Student: The target is a bacterial protein containing a cystatin domain, and this sequence may be just one domain of it. The binding site is a face of its β-sheet and the neighbouring loops.

The target sequence is: MSSESGLVGAWSLWNFTLSSEAKSVFAKTAGKLMGVDYTALAFATQVVAGLNYCFLCEAKVVAPGQPQFAALIYVYAPPSGEPHITEIRRINPGDN

The starting design, a 64-residue minibinder with three helices, is: DEDEELIEAARRLLRILRRHPPSPEDREIFRAVIVNLIDELEERDDEVSRELYREFREMLERYQ

Folding the sequences together gives this model.
């Protein structure tokens, strides 16, 4: 989880319906990635100087026989300018 | 619509977590996700939502 210096709010609860704004941010960032197809299942936000997004995603490597997995995609949406990905965290399987 | 999106997200999440249970380090993330999800499912009274609620409730117990 990343933050900018300055004013930082708490993360919101998880939302399972993407707002129009969240859909737009996702399409402009994770939706343009190559090699892995990400589908957003839920998102949370954090107020900064702008807005941080965290998208909980289903991820599918664009290659035969690859299993789907979960990932978190963090995006910073500045007050002006385009949003960009700040971190992608793949959720690894445990020993269970 | 929003009800269909919730159910679809829940079904996809359930499938992923059953197939790829998270490591102990990542369980806290999914515990928070599951808590928020079951709160939304609990507000519904259809059979699909009740089944998903029970399945996620059971999964939450395993994440303790």
């Amino acid at each position: 989880m990343s933050s900018e210096s300055g004013l930082v709010g708490a993360w919101s609860l998880w939302n399972f319906t993407l707002s129009s704004e969240a859909k737009s941010v996702f399409a402009k960032t994770a939706g343009k990635l190559m090699g892995v197809d990400y589908t957003a299942l839920a998102f949370a936000t954090q107020v900064v100087a702008g807005l941080n997004y965290c998208f909980l995603c289903e991820a599918k490597v664009v290659a035969p026989g690859q299993p789907q997995f979960a990932a978190l995609i963090y995006v910073y949406a500045p007050p002006s300018g385009e949003p960009h990905i700040t971190e992608i965290r793949r959720i690894n399987p445990g020993d269970n | 619509d929003e009800d269909e999106e919730l159910i679809e997200a829940a079904r996809r999440l359930l499938r992923i977590l059953r197939r790829h249970p998270p490591s102990p380090e990542d369980r806290e993330i999914f515990r928070a996700v599951i808590v928020n999800l079951i709160d939304e499912l609990e507000e519904r009274d259809d059979e699909v939502s009740r089944e998903l609620y029970r399945e996620f409730r059971e999964m939450l117990e395993r994440y303790q």

How are mutations judged?

Tutor: Each effect is inferred from a computational assessment of the interface, so structures and outcomes alike are predicted rather than measured. Every mutant is made from the running best and compared with it. Mutated residues always belong to the binder.

Student: The first mutant is Asp3→Ala/Leu13→Phe/Val33→Leu. In helix 1, Asp3 has no lasting contact, and Leu13 only grazes target Leu41 and Leu56. Val33, in helix 2, rests on target Trp14, Phe16 and Leu56. What happens?

Tutor: Predicted affinity is higher, making this the running best. Phe13 reaches target Phe16 and Leu56, Leu33 keeps valine's partners, and Ala3 stays out of contact. Binder Glu40 also gains a hydrogen bond to the backbone of target Phe16. The larger side chains probably fill this hydrophobic patch better, though no single mutation can be credited.

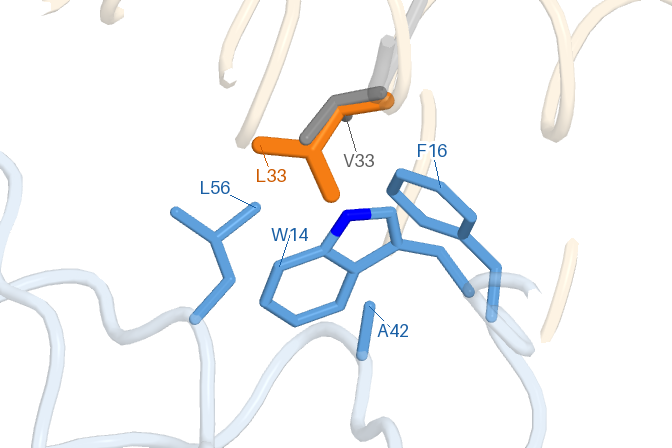
Val33→Leu is shown by target Trp14, Phe16 and Leu56, with the old side chain gray, the new one orange and target residues blue. Each close-up shows one of several predicted models, with close polar atoms joined by dashes; the text goes by what most predictions agree on, which may be fewer bonds.

Student: What about Ile16→Leu/Asn36→Ser/Leu37→Ala? Ile16, in helix 1, meets target Glu58 and Ala70. In helix 2, Asn36 touches target Leu13 and Trp14, hydrogen-bonding to the latter's backbone, and Leu37 lies against target Phe16.

Tutor: Predicted affinity is essentially unchanged, so the running best stays. Leu16 adds target Phe69, Ser36 keeps only its packing against target Trp14, and Ala37 still meets target Phe16. Smaller residues seem tolerable at 36 and 37.

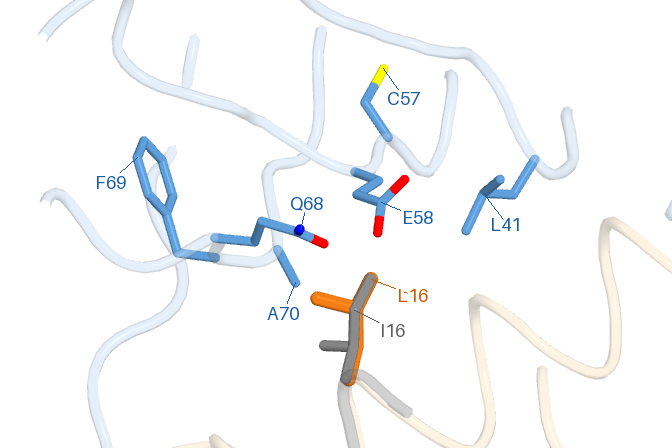
Ile16→Leu is shown with target Glu58, Phe69 and Ala70.

Student: Next comes Ile16→Arg/Glu25→Asp/Asn36→Phe. Ile16 and Asn36 have those same partners, while Glu25, in the loop after helix 1, brushes target Arg89.

Tutor: The predicted effect is strongly negative. No reliable bound arrangement emerges, so there are no contacts to explain it. A long charged chain at 16 or a bulky ring at 36 may fit poorly.

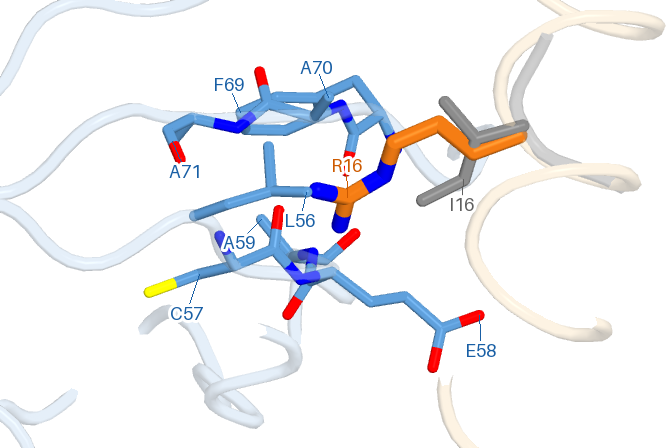
Ile16→Arg is laid onto the earlier design's pose near target Glu58, Phe69 and Ala70.

Student: And Leu6→Val/Ile29→Phe/Leu37→Ile? Leu6 in helix 1 and Leu37 both contact target Phe16, and Ile29 in helix 2 sits on target Leu72.

Tutor: This is expected to hurt badly. Val6 hardly reaches target Phe16, though Ile37 still does. Phe29 adds target Trp14, but binder Asp26 loses its packing with target Ile91. Thinner cover of target Phe16, or a ring that nudges the binder's loop, could be responsible.

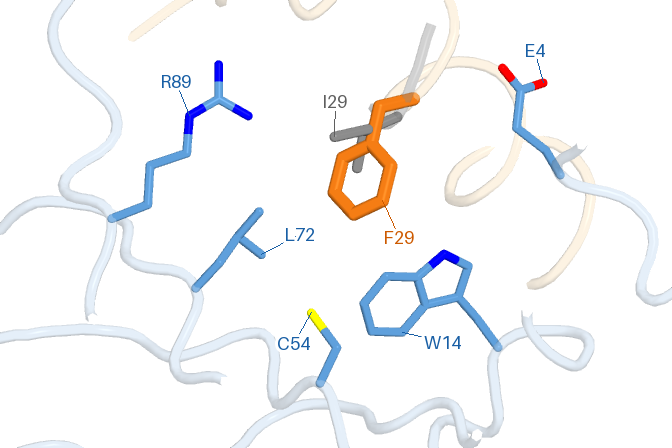
Ile29→Phe is shown beside target Trp14, Leu72 and Arg89.

Student: How does His20→Trp/Asn36→Leu fare? His20, in the loop, hydrogen-bonds to the backbone of target Gln68 and touches target Pro93. Asn36 has its bond to target Trp14.

Tutor: Predicted affinity is much lower. Trp20 lies against target Pro67, Gln68 and Pro93, and Leu36 against target Trp14 and Phe16, but both hydrogen bonds vanish. Binder Ile29 also leaves target Leu72, and binder Glu40 leaves target Phe16. The new packing apparently comes at the expense of other contacts.

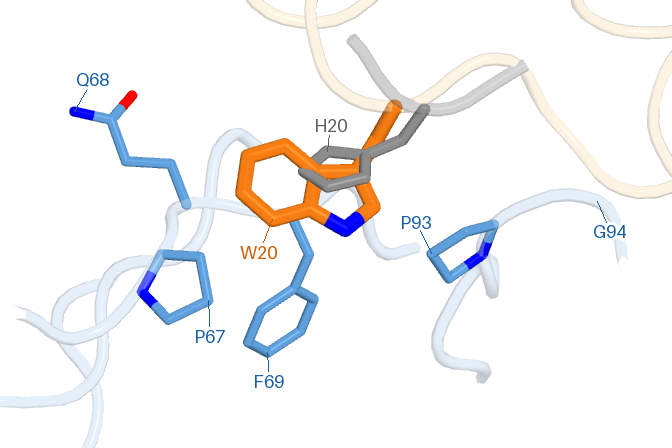
His20→Trp is shown with target Pro67, Gln68 and Pro93.

Student: Consider Phe13→Met/Asn36→Ile/Leu37→Met/Glu40→Ser. Phe13 touches target Phe16 and Leu56, Asn36 target Leu13 and Trp14, and Leu37 target Phe16. Glu40, in helix 2, lies along target Asn15 and Phe16, with its backbone bond.

Tutor: There is a large negative predicted effect. Both methionines touch target Phe16, but Met13 misses target Leu56. Ile36 meets target Trp14 and Phe16 without a hydrogen bond, and Ser40 disengages. The hydrophobic centre and its polar edge probably both suffer.

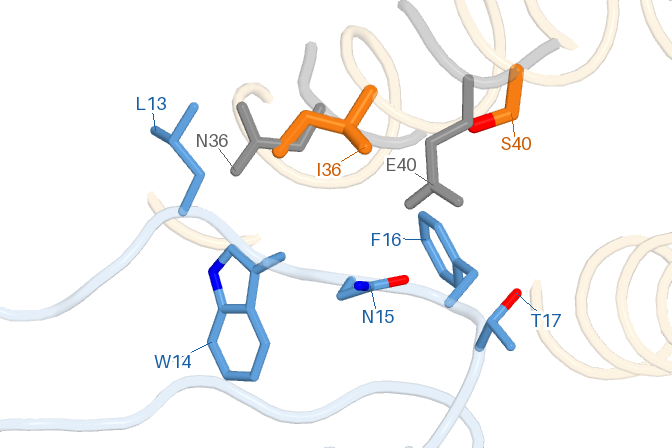
Asn36→Ile/Glu40→Ser is shown along target Trp14, Asn15 and Phe16.

Student: What of Glu8→Asp/His20→Ser/Glu40→Asn/Glu42→Gly? Glu8 in helix 1 and Glu42 in helix 2 have no regular partners. His20 and Glu40 bond to the target backbone at Gln68 and Phe16.

Tutor: Predicted affinity is far lower. Ser20 retains only target Pro93, and Asn40, Asp8 and Gly42 make no stable contact. Losing both bonds may matter, and glycine may also destabilize helix 2.

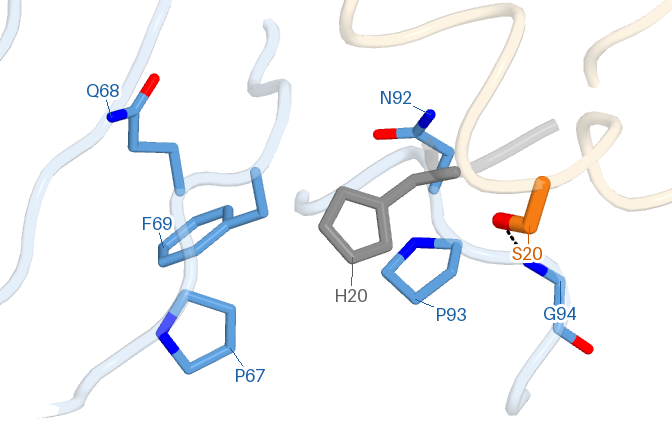
His20→Ser is shown near target Gln68 and Pro93.

Student: Then Glu2→Pro/Glu40→Leu? Glu2, at the start of helix 1, touches target Thr17, and Glu40 holds target Asn15 and Phe16.

Tutor: The pair is expected to hurt greatly. Pro2 loses contact, and Leu40 just skims target Phe16. Binder Glu5 loses its salt bridge to target Lys23, and binder Ala9 leaves target Leu41. Leucine's side chain cannot hydrogen-bond and seems to pack poorly here, though a shift in helix 1 may contribute.

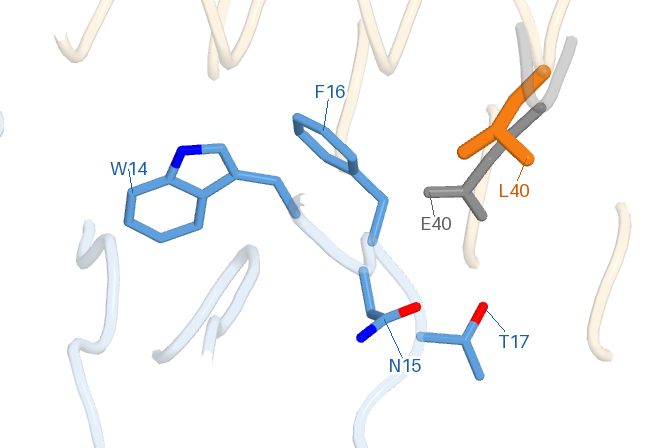
Glu40→Leu is shown beside target Asn15, Phe16 and Thr17.

Student: What about Ala32→Arg/Asn36→Leu? Ala32, in helix 2, lightly touches target Trp14, whose backbone Asn36 bonds to.

Tutor: The predicted effect is sharply negative. Arg32 finds no steady partner, and Leu36 packs against target Trp14 and Phe16. As in the earlier Leu36 mutant, binder Ile29 and Glu40 let go of target Leu72 and Phe16. That repetition suggests leucine here changes how helix 2 sits.

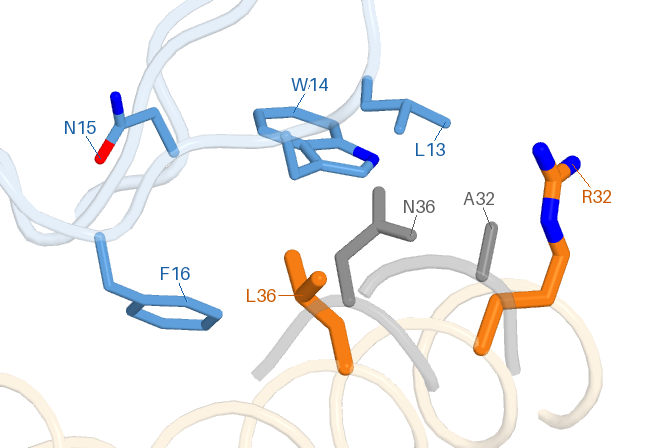
Ala32→Arg/Asn36→Leu is shown with target Leu13, Trp14 and Phe16.

Student: Next is Glu40→Gln/Met59→Val. Glu40 contacts target Asn15 and Phe16, while Met59, in helix 3, is off the interface.

Tutor: This is expected to help, and it becomes the running best. Gln40 keeps glutamate's contacts and adds a hydrogen bond to target Asn15, while binder Ser23 regains a backbone bond to target Asn92. An amide both donates and accepts hydrogen bonds, which plausibly suits this loop. Val59 makes no contact, but an indirect contribution remains possible.

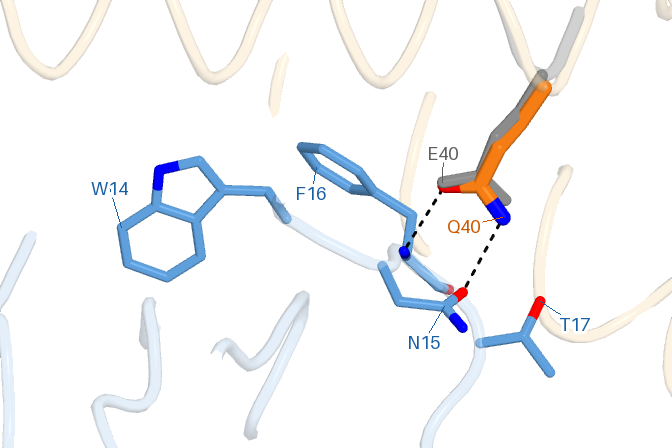
Glu40→Gln is shown next to target Asn15 and Phe16.

Student: How about Arg12→Thr/His20→Leu/Ile29→Phe/Leu33→Asp? Arg12, in helix 1, touches target Leu41 and forms a salt bridge with target Glu58. His20 bonds to target Gln68, Ile29 meets target Leu72, and Leu33 covers target Trp14, Phe16 and Leu56.

Tutor: Predicted affinity is much lower, and the binder cannot be placed with confidence. Burying aspartate's charge in a hydrophobic patch is a likely cost, although the other mutations may share the blame.

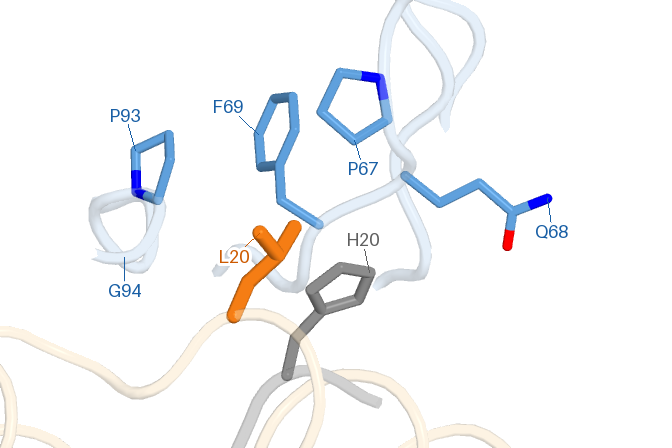
His20→Leu is shown near target Gln68, Phe69 and Pro93.

Student: And Ile16→Leu/Arg62→Asp? Ile16 rests on target Glu58 and Ala70, and Arg62, in helix 3, has no target partner.

Tutor: The predicted effect is about neutral, so neither is kept. Leu16 trades target Ala70 for Phe69, and Asp62 stays clear. The two isomers at 16 look roughly interchangeable.

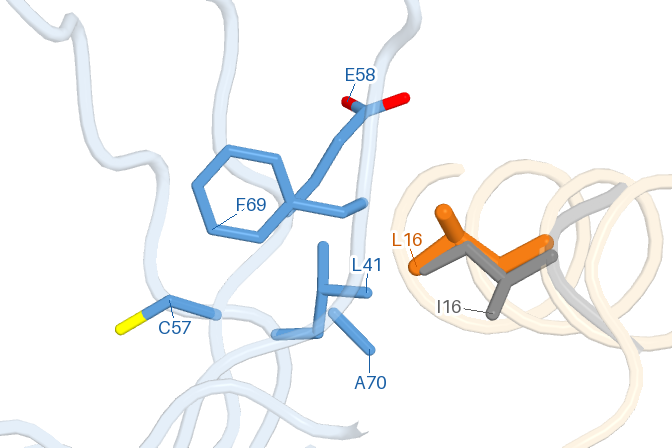
Ile16→Leu is shown against target Glu58, Phe69 and Ala70.

Student: What happens with Ala9→Val/Asp26→Asn/Ile29→Val/Leu33→Phe? Ala9, in helix 1, touches target Leu41. Asp26, in the loop, pairs with target Arg89 and touches target Ile91. Ile29 meets target Leu72, and Leu33 the hydrophobic patch.

Tutor: They are expected to hurt considerably. Val9 adds target Phe16 and Val29 keeps its partner, but binder Phe33 and Phe13 both lose target Phe16. Asn26 offers target Arg89 a hydrogen bond in place of the salt bridge. Crowding at the centre and weaker charge pairing are both plausible causes.

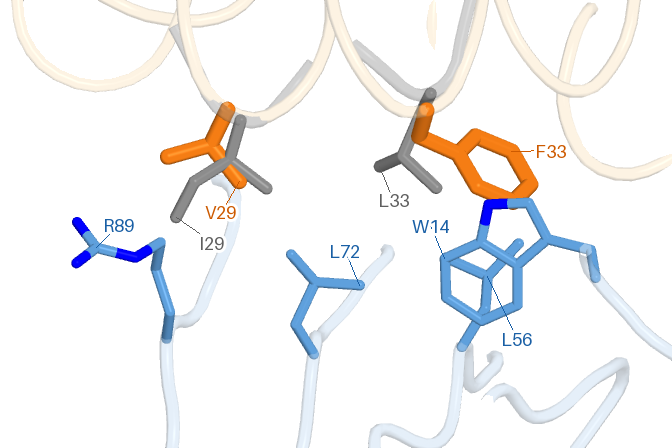
Ile29→Val/Leu33→Phe is shown by target Trp14, Leu56 and Leu72, with the old binder laid onto the new pose.

Student: Now take Glu2→Gly/Arg15→Lys/Pro22→Tyr/Gln40→Met. Glu2 touches target Thr17, and Arg15, in helix 1, forms a salt bridge with target Glu58. Pro22, in the loop, skirts target Ile91 through Gly94, and Gln40 bonds to target Asn15 and Phe16.

Tutor: Predicted affinity hardly moves, and the running best stands. Gly2 and Lys15 make only glancing contacts, while Met40 keeps the packing without the hydrogen bonds. Tyr22 settles onto target Ile91, Asn92 and Pro93, and binder Arg19 engages target Gln68 and Pro93. Gains may be offsetting losses.

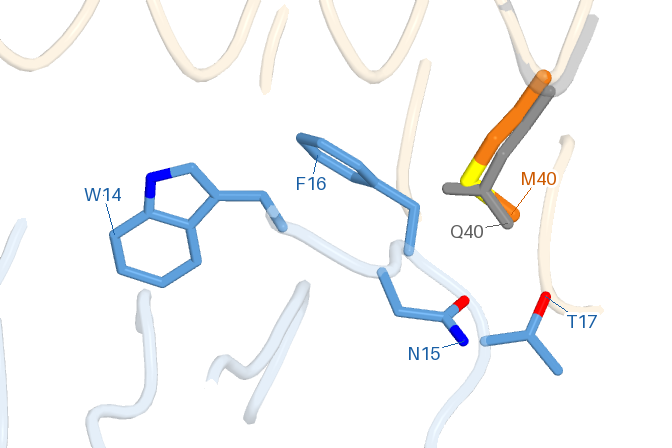
Gln40→Met is shown with target Asn15 and Phe16.

Student: What about His20→Tyr/Ser23→Asp/Leu37→Phe/Gln40→Leu? In the loop, His20 bonds to target Gln68 and Ser23 to target Asn92. Leu37 and Gln40 both contact target Phe16.

Tutor: The predicted effect is heavily negative, with no trustworthy pose to explain why. Leu40 also appears in an earlier poor mutant, which makes it one suspect.

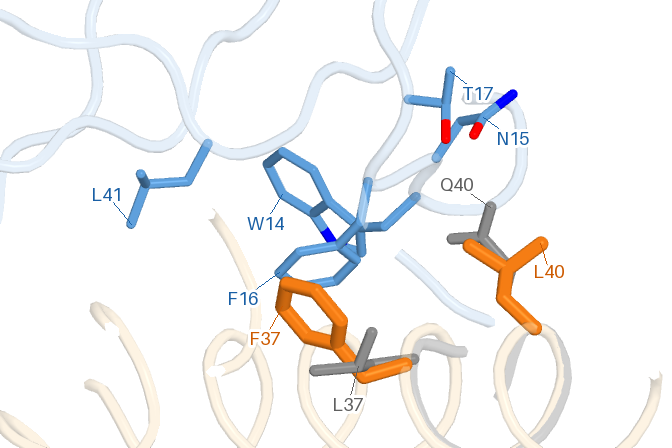
Leu37→Phe/Gln40→Leu is laid onto the earlier design's pose near target Asn15 and Phe16.

Student: And Ile16→Leu/His20→Ile/Ser23→Gly/Asn36→Ser? Ile16 touches target Glu58 and Ala70. The others bond to the target backbone at Gln68, Asn92 and Trp14, respectively.

Tutor: Predicted affinity is higher, and all four pass into the running best. Ile20 gives up the hydrogen bond but nestles against target Gln68, Phe69 and Pro93. Gly23 keeps the backbone bond to target Asn92, which binder Glu25 now bonds to as well. Leu16 touches target Ala70, and Ser36 target Trp14. Since those two appear in a neutral mutant earlier, a better-fitting loop is the likelier explanation, though nothing isolates it.

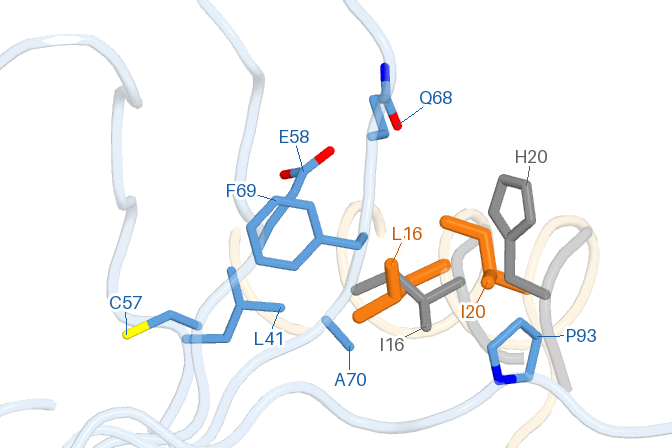
Ile16→Leu/His20→Ile is shown among target Gln68, Phe69, Ala70 and Pro93.

Student: How does Glu2→Pro/Arg19→Glu/Leu37→Ala/Gln40→Asn do? Glu2 and Arg19, at opposite ends of helix 1, just brush target Thr17 and Gln68. Leu37 touches target Phe16, and Gln40 bonds to target Asn15 and Phe16.

Tutor: It is expected neither to help nor to hurt appreciably, so it is set aside. Pro2 remains marginal, Glu19 has no partner, Ala37 still meets target Phe16, and Asn40 keeps the bond to that residue's backbone. Tolerance of Pro2 here hints that Leu40 is the larger problem in Glu2→Pro/Glu40→Leu.

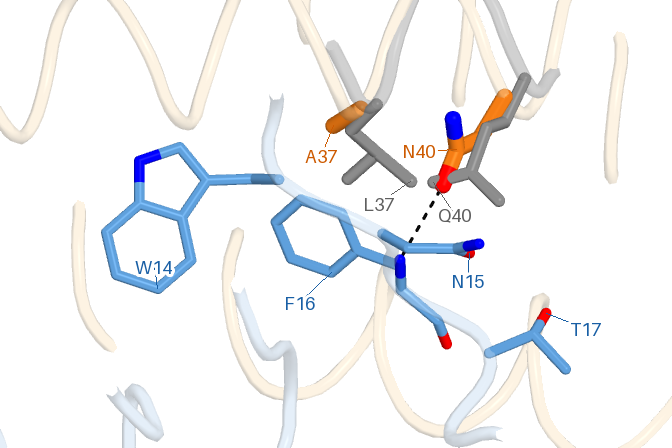
Leu37→Ala/Gln40→Asn is shown beside target Asn15 and Phe16.

Student: Next is Gly23→Trp/Asp26→Gln/Phe30→Tyr. Gly23 bonds to target Asn92 and Asp26 pairs with target Arg89. Both Asp26 and Phe30, in helix 2, touch target Ile91.

Tutor: Predicted affinity is lower. Trp23 leans on target Pro93, Gln26 and Tyr30 still touch target Ile91, and Tyr30 bonds to its backbone. These contacts apparently fail to repay the lost salt bridge and the lost bond to target Asn92.

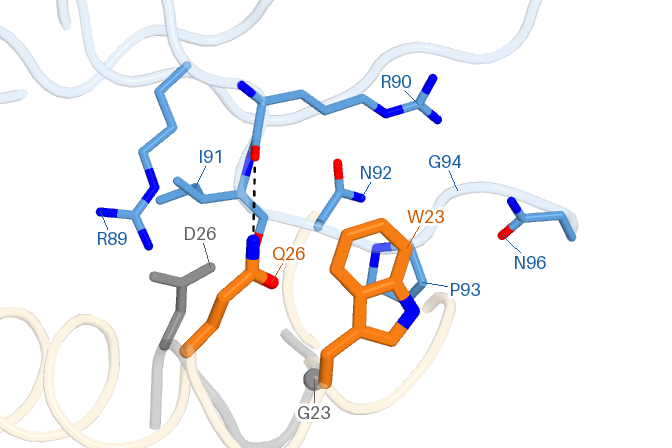
Gly23→Trp/Asp26→Gln is shown with target Arg89, Ile91, Asn92 and Pro93.

Student: What of Phe13→Leu/Pro22→Ile/Gln40→Val? Phe13 spans target Phe16, Leu41 and Leu56, Pro22 grazes target Ile91 through Gly94, and Gln40 bonds to target Asn15 and Phe16.

Tutor: The predicted effect is large and negative. Binder Leu13 keeps only target Leu41, Ile22 touches target Ile91, and Val40 drops out of contact. The smaller side chains at 13 and 40 probably leave target Phe16 poorly held.

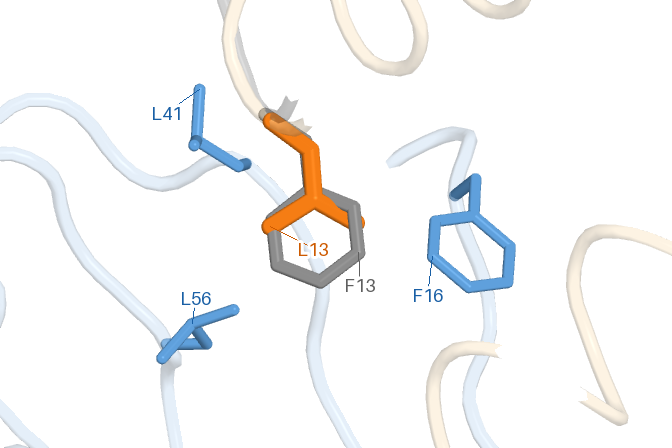
Phe13→Leu is shown facing target Phe16, Leu41 and Leu56.

Student: Which design is best overall?

Tutor: The one carrying Asp3→Ala/Leu13→Phe/Ile16→Leu/His20→Ile/Ser23→Gly/Val33→Leu/Asn36→Ser/Glu40→Gln/Met59→Val. Its predicted affinity is far higher than the starting design's, and its interface is modelled with confidence.

Its sequence is: DEAEELIEAARRFLRLLRRIPPGPEDREIFRALIVSLIDQLEERDDEVSRELYREFREVLERYQ

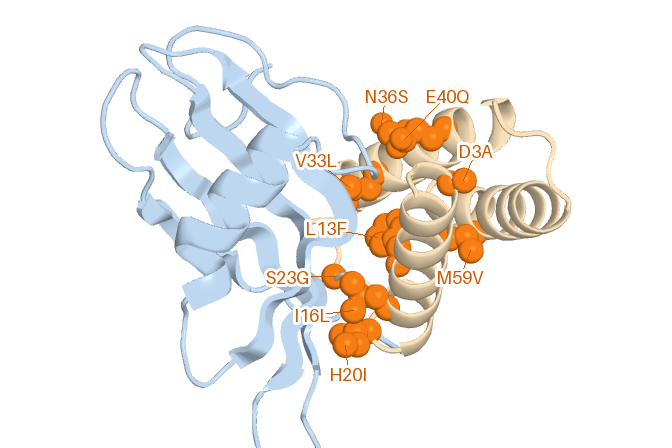
The whole final complex is shown with the target pale blue, the binder pale orange and side chains that differ from the start as orange spheres.

Student: So what does this target want from a binder?

Tutor: The predictions favor hydrophobic cover over target Trp14, Phe16, Leu41 and Leu56, with phenylalanine at binder position 13 and leucine at 33, supported by binder Leu6. Position 16 accepts leucine or isoleucine, and 37 leucine or alanine. At 40 they favor a side chain that stays engaged with target Phe16, especially glutamine, which also bonds to target Asn15. At 36 they favor a small polar residue.

In the binder's loop, they favor isoleucine at 20 together with glycine at 23, and backbone hydrogen bonds to target Asn92 and Gly94. The best design also keeps salt bridges from binder Glu5, Arg12 and Asp26 to target Lys23, Glu58 and Arg89, respectively.

Because the mutations come in groups, the warnings are inferences. The predictions disfavor mutants with large hydrophobic residues at 36, aspartate or phenylalanine at 33, phenylalanine at 29, tryptophan or tyrosine at 20, or leucine, valine or serine at 40, as well as those that give up the ring at 13 or the negative charge at 26.